Scientist: A binding site that mixes positive charges, nonpolar side chains and exposed backbone asks a partner to satisfy several kinds of chemistry in a small space. How does an antibody Fv manage that on this DUF2853 family protein?

The target sequence is: MSVNYADDIKRYQPNVDDKVVAAIVKHLGIALRSADASLVSCSSKDELATVRESWLKKKLGLTDDDAKLDKVIADVCTTMKAETRKSRVTFYYLIAEKTGKLASLAGA

The starting Fv is: VH: QITLKESGPTLVKPTQTLTLTCTVSGFSLTENEVHWIRQPPGKALEWLGVIDRNDDKDYNAAFMSRLTITKDNSKNQVVLTMNNMDPVDTATYYCARVKESFSPLDYWGQGTLVTVSS VL: DIQMTQSPSSLSASVGDRVTITCKASQDISDLLAWYQQKPGKAPKLLIYDASSRFTGVPDRFSGSGYGTDFTFTISSLQPEDIATYFCQQYLSLPITFGQGTKLEIK

Colleague: All the structures and binding effects here are computational predictions, not laboratory measurements. Numbering runs sequentially along each chain rather than following an antibody scheme.

At the start, CDR-H2 meets target Lys26, His27 and Ile30, while heavy Phe102 rests against target Met1, Leu32 and Arg33. That arginine also forms a salt bridge with heavy Glu33 and a backbone-to-backbone hydrogen bond with light Leu94.

Scientist: What does heavy Phe102Ile do in CDR-H3?

Colleague: It ranks lower, so the starting design remains the current lead. Phenylalanine lies against target Met1, Leu32 and Arg33, but the isoleucine variant cannot be placed reliably. Losing the broad ring may be the cost, though there are no dependable new contacts to confirm it.

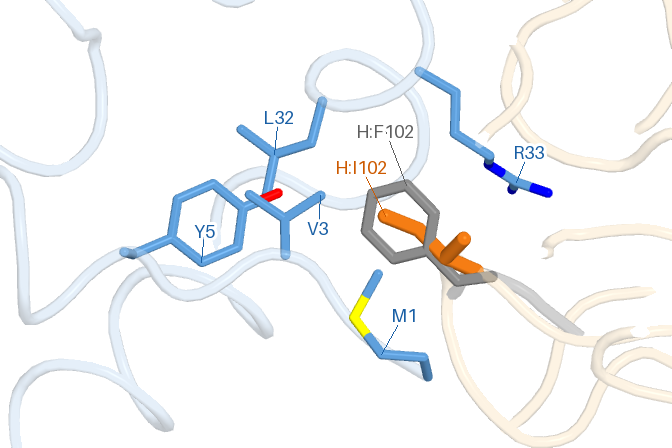
Heavy Phe102Ile is shown with the old side chain gray, the new one orange, and target Met1, Val3, Tyr5, Leu32 and Arg33 blue. In every panel, a dashed line is a polar contact in that particular model; some don't hold up in repeat predictions, and the text doesn't count them.

Scientist: And next door, heavy Ser101Leu?

Colleague: That also ranks lower, and serine stays. It only grazes target Met1, Gly29 and Arg33. Leucine might be too long for the space, but its modelled arrangement is too uncertain to show a clash.

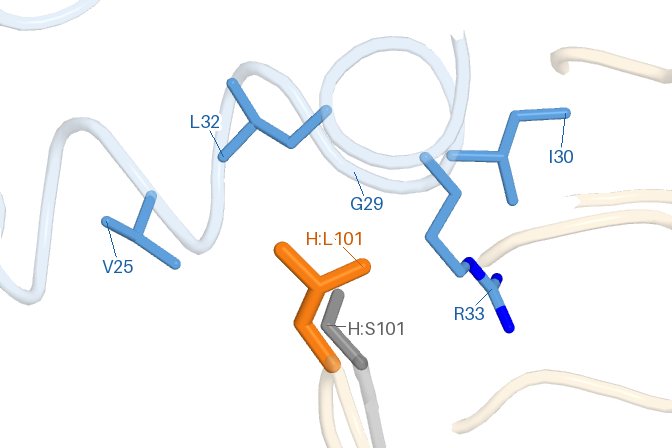
Heavy Ser101Leu is shown with target Val25, Gly29, Ile30, Leu32 and Arg33.

Scientist: How does heavy Arg53Trp fare in CDR-H2?

Colleague: It ranks higher and becomes the current lead. Arginine lies against target Lys26, bringing positive charges together. Tryptophan keeps that contact without the charge, hydrogen-bonds to the Lys26 backbone and covers target Gly29, where the absence of a side chain lets a ring approach closely. Relief of repulsion and the new contacts could both contribute.

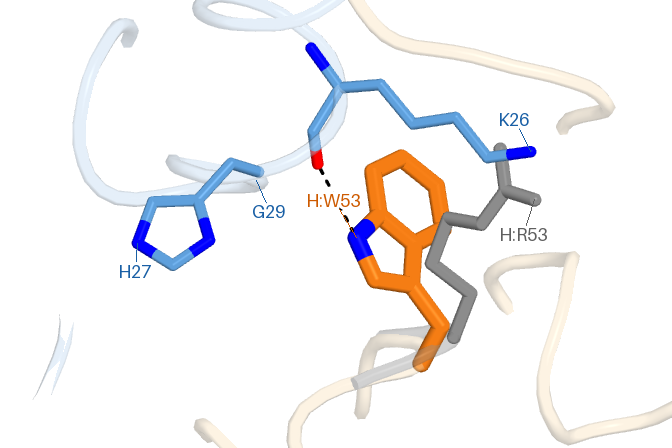
Heavy Arg53Trp appears beside target Lys26, His27 and Gly29.

Scientist: What about heavy Phe102Leu on that background?

Colleague: The variant ranks far lower and is dropped. In the current lead, phenylalanine meets target Val3, Tyr5, Leu32 and Arg33. Leucine keeps the others but loses Leu32, and a new contact between heavy Glu33 and target Ile30 does not compensate. This suggests that the patch needs the ring's reach or flat shape as well as nonpolar character.

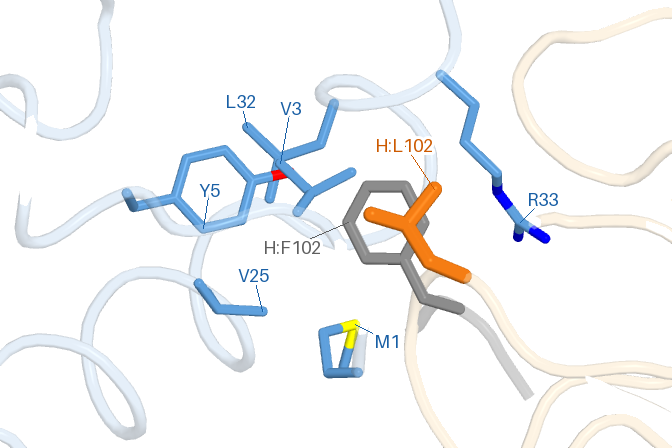
Heavy Phe102Leu is drawn with target Met1, Val3, Tyr5, Val25, Leu32 and Arg33.

Scientist: In CDR-L3, what happens with light Ile96Asp?

Colleague: It ranks higher and is carried forward. Isoleucine has no consistent contact with the target, whereas aspartate forms a salt bridge with target Arg33. The likely benefit is that an idle position now supplies a negative partner for the positive guanidinium group.

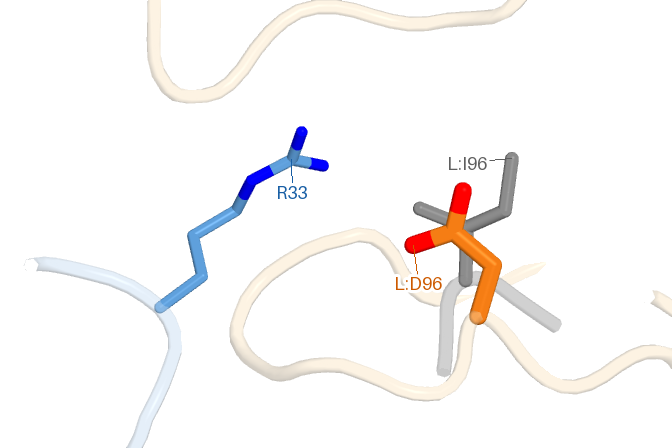
Light Ile96Asp is shown with target Arg33.

Scientist: Where does heavy Ser101Gly land?

Colleague: Lower than the current lead, so it is not kept. Serine brushes target Met1, Val25 and Gly29, and glycine sustains none of those contacts. Glycine also allows more backbone motion, which may make the loop costlier to hold in its binding shape.

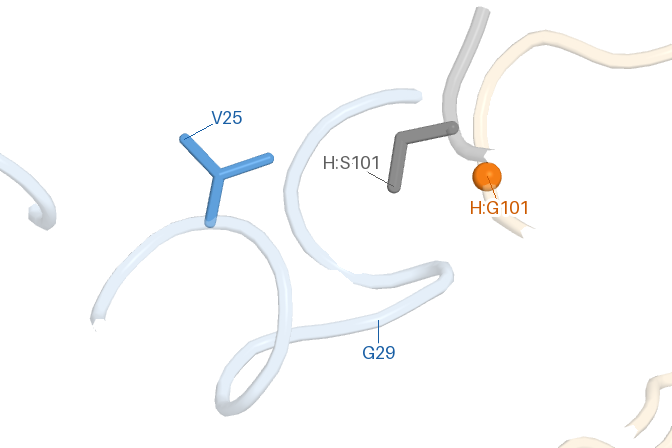
Heavy Ser101Gly appears with target Val25 and Gly29.

Scientist: And light Ser93His, in CDR-L3?

Colleague: The ranking is about the same, and serine is retained. Serine makes glancing contact with target Arg33, while histidine skims both Arg33 and Ala35. The larger polar side chain apparently finds no substantial interaction.

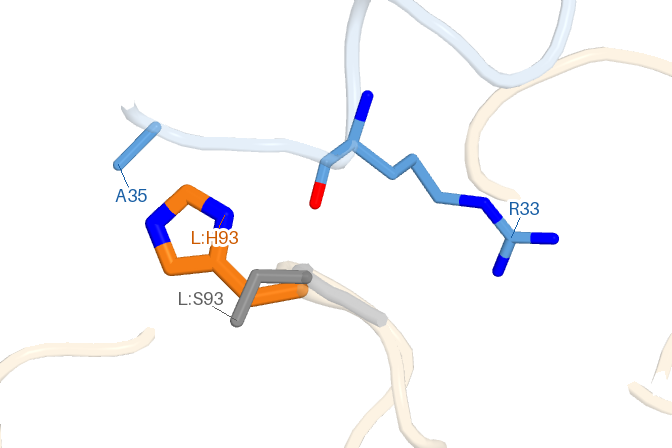
Light Ser93His is drawn beside target Arg33 and Ala35.

Scientist: What does light Ser30Asp do in CDR-L1?

Colleague: It comes out roughly level, leaving the current lead unchanged. A faint contact with target Ser2 gives way to a faint one with Val3. Neither side chain offers a positive charge, so the carboxylate seems to have little to gain.

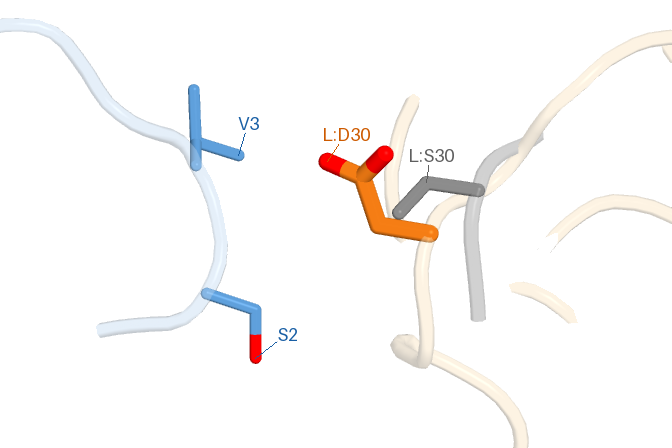
Light Ser30Asp is shown with target Ser2 and Val3.

Scientist: How about light Asp96Trp?

Colleague: That ranks far lower, so aspartate stays. Tryptophan lies against target Arg33, but the salt bridge is gone, and light Leu94 loses its contact with target Ile30. Aromatic rings can pair well with arginine, yet here the bulk appears to disturb a neighbour while making a poor replacement for the charge.

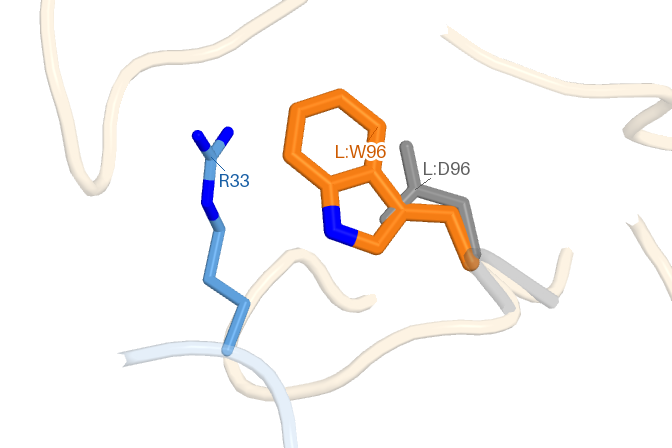
Light Asp96Trp appears beside target Arg33.

Scientist: Back in CDR-H2, what comes of heavy Lys57Phe?

Colleague: Its rank is essentially unchanged, and lysine remains. Both residues only graze target Ile30. The position seems too peripheral for an aromatic ring to bury useful surface.

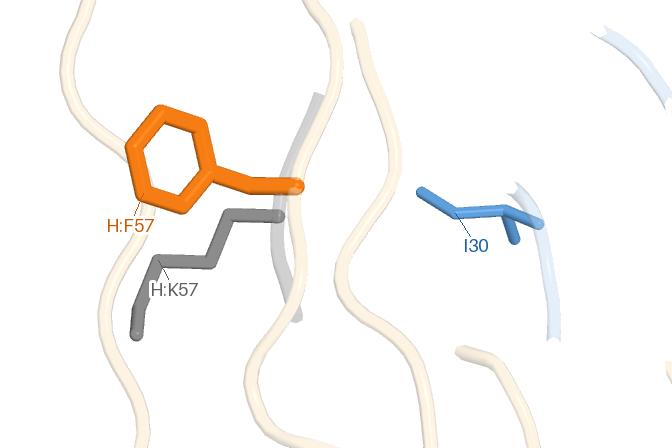
Heavy Lys57Phe is shown with target Ile30.

Scientist: And heavy Asp58Phe beside it?

Colleague: Again about level, so the substitution is not adopted. Phenylalanine, like aspartate, just reaches the edge of target Ile30. Putting one nonpolar group near another probably achieves little unless the geometry lets them fit together.

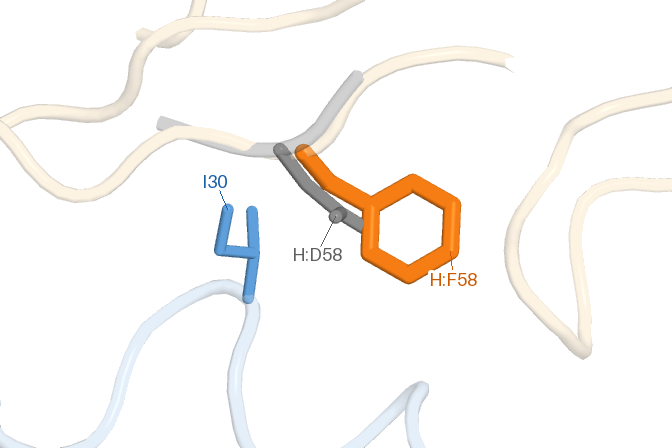
Heavy Asp58Phe is drawn with target Ile30.

Scientist: What is the result for heavy Asn54Val in the same loop?

Colleague: It ranks far lower and is set aside. Asparagine hydrogen-bonds to the backbone of target His27. Valine's side chain cannot do that and makes only slight contact with His27. The loss plausibly leaves a polar backbone group without its partner, and valine's branching may also suit this loop poorly.

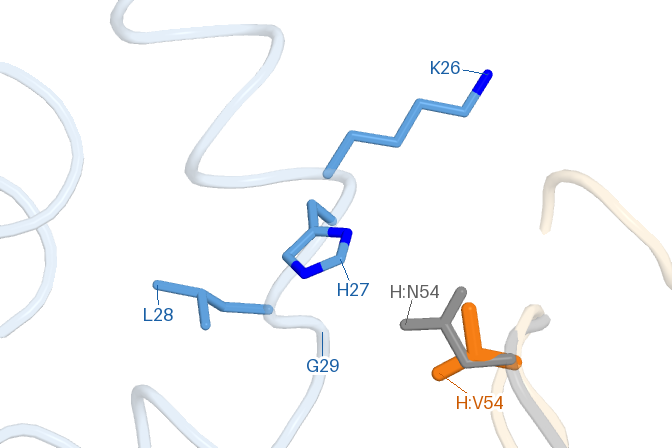
Heavy Asn54Val appears with target Lys26, His27, Leu28 and Gly29.

Scientist: How does heavy Ser101Val compare?

Colleague: It ranks higher and joins the current lead. Where serine brushes target Met1, Val25 and Gly29, valine nestles against Val25, Gly29 and Arg33. The backbone of light Tyr91 also gains a hydrogen bond to target Arg33. A compact branched group seems to fill space that glycine and serine leave open. Leucine may overfill it, although that result comes from an earlier background.

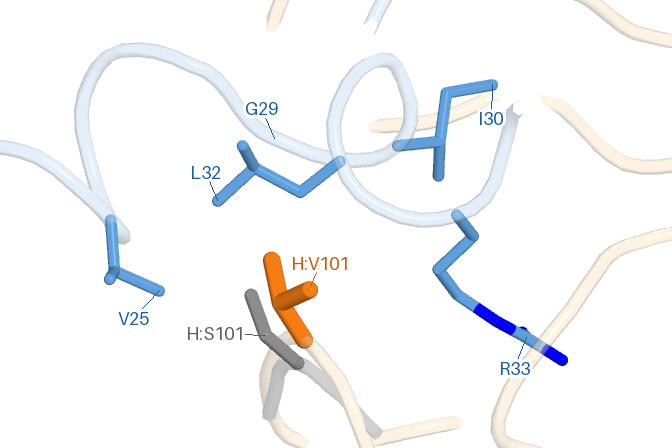
Heavy Ser101Val is shown with target Val25, Gly29, Ile30, Leu32 and Arg33.

Scientist: With that in place, what does heavy Phe102Val do?

Colleague: The variant ranks far lower, and phenylalanine is kept. The ring spans target Val3, Tyr5, Leu32 and Arg33, but valine holds only Val3. Heavy Val101 picks up target Leu32 while losing Arg33. With isoleucine, leucine and valine all falling short, the patch appears to need a broader surface than these aliphatic groups provide.

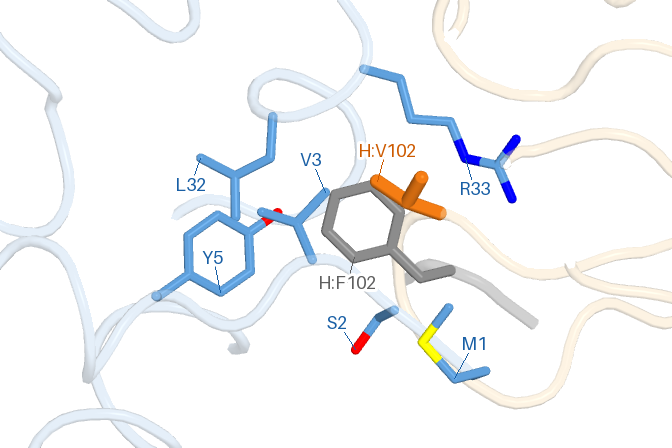
Heavy Phe102Val is drawn with target Met1, Ser2, Val3, Tyr5, Leu32 and Arg33.

Scientist: What about light Ser93Leu?

Colleague: This one ranks higher and becomes the current lead. Serine's marginal contact with target Arg33 gives way to close contact with Arg33 and Ser34, where the helix passes into a loop. Leucine probably buries surface that serine and histidine do not. Even arginine has a hydrocarbon stretch that can suit a nonpolar neighbour.

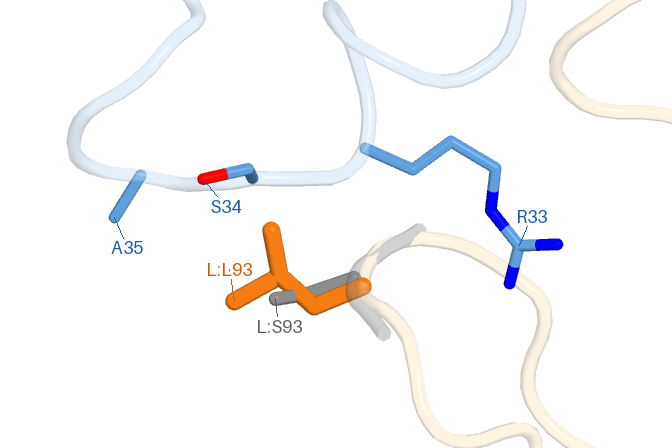
Light Ser93Leu appears beside target Arg33, Ser34 and Ala35.

Scientist: And light Leu93Asp at that same position?

Colleague: It ranks lower, so leucine stays. The snug contact with target Arg33 and Ser34 dwindles to a light touch on Arg33 and Ala35, with no salt bridge. The contrast with light Asp96 suggests that an acid needs the proper placement to benefit from the arginine's charge.

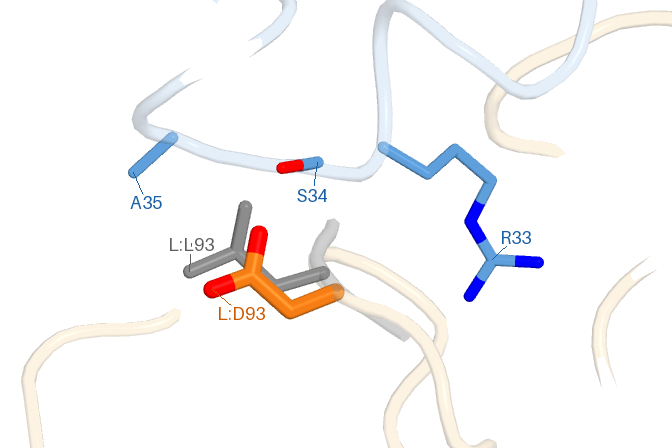
Light Leu93Asp is shown with target Arg33, Ser34 and Ala35.

Scientist: In CDR-H1, how does heavy Glu31Thr fare?

Colleague: It ranks about the same, and glutamate is retained. Glutamate forms a salt bridge with target Lys26, which threonine scarcely reaches, so the contacts alone do not explain the tie. Perhaps the attraction is largely offset by the cost of taking water away from the charges.

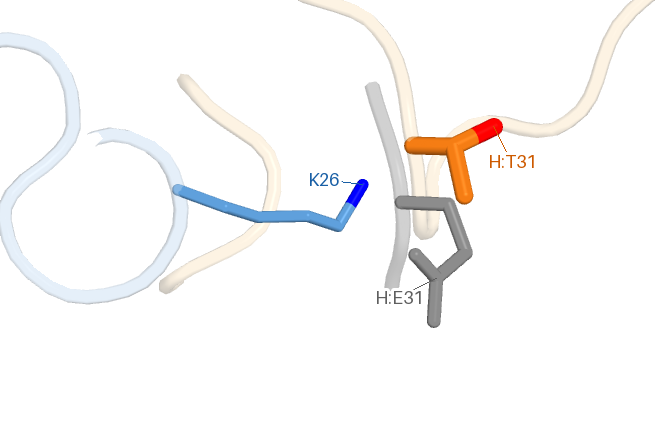
Heavy Glu31Thr is drawn with target Lys26.

Scientist: What happens with heavy Trp53Asp?

Colleague: The two rank roughly alike, and tryptophan stays. Aspartate gives up the hydrogen bond to the target Lys26 backbone and the ring's contacts with Lys26 and Gly29, forming a salt bridge with Lys26 instead. Heavy Glu33 also loses contact with target Ile30. Charge pairing seems to offset those losses. Since such different residues do comparably well, much of tryptophan's advantage over arginine may come from removing the positive charge.

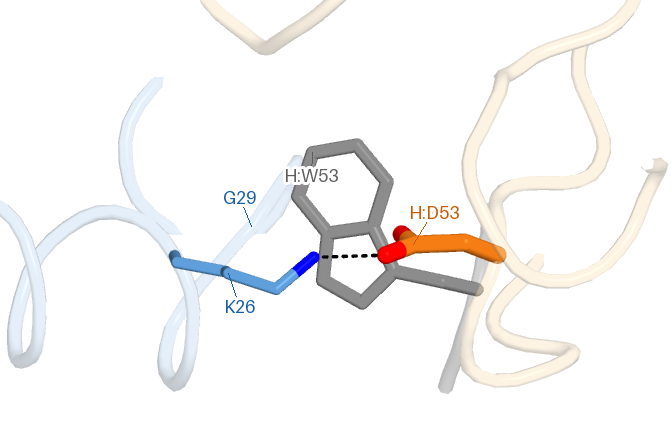
Heavy Trp53Asp appears with target Lys26 and Gly29.

Scientist: Which design ranks highest overall?

Colleague: The one carrying heavy Arg53Trp + heavy Ser101Val + light Ser93Leu + light Ile96Asp. It ranks far higher than the start, and its interface is predicted with confidence.

Its sequence is: VH: QITLKESGPTLVKPTQTLTLTCTVSGFSLTENEVHWIRQPPGKALEWLGVIDWNDDKDYNAAFMSRLTITKDNSKNQVVLTMNNMDPVDTATYYCARVKEVFSPLDYWGQGTLVTVSS VL: DIQMTQSPSSLSASVGDRVTITCKASQDISDLLAWYQQKPGKAPKLLIYDASSRFTGVPDRFSGSGYGTDFTFTISSLQPEDIATYFCQQYLLLPDTFGQGTKLEIK

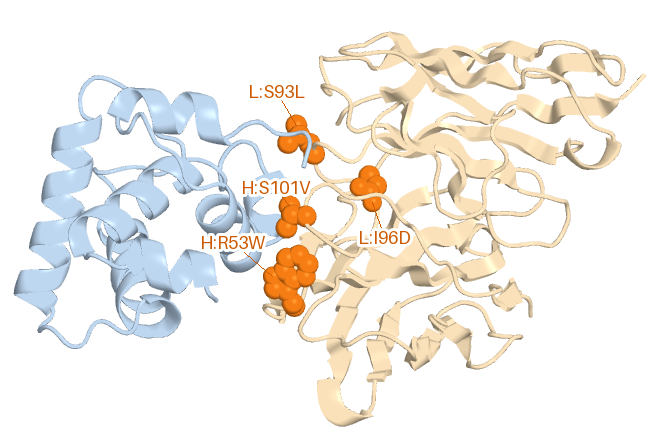
The whole final complex is shown with the target pale blue, the binder pale orange, and side chains that differ from the start as orange spheres.

Scientist: So what does this target want from a binder?

Colleague: The predictions favor surrounding target Arg33 with both charge and nonpolar surface. That means aspartate at light 96 for the salt bridge, leucine at light 93, compact valine at heavy 101, and phenylalanine at heavy 102 reaching across to target Val3, Tyr5 and Leu32. Light Tyr91 and Leu94 add hydrogen bonds through their backbones.

Along the target helix, they favor asparagine at heavy 54 to bond with the His27 backbone, and either tryptophan or aspartate at heavy 53 beside Lys26. Heavy Glu33, Asp52 and Asp56 flank target Ile30, and light Asp31 bonds to target Ser2, though no variant tests their importance. Heavy 31, 57 and 58 and light 30 tolerate the substitutions tried.

For predicted binding, the things to avoid are a positive charge at heavy 53, loss of the hydrogen bond at heavy 54, glycine or leucine at heavy 101, a smaller aliphatic group at heavy 102, an acid in place of leucine at light 93, and a bulky ring in place of the acid at light 96.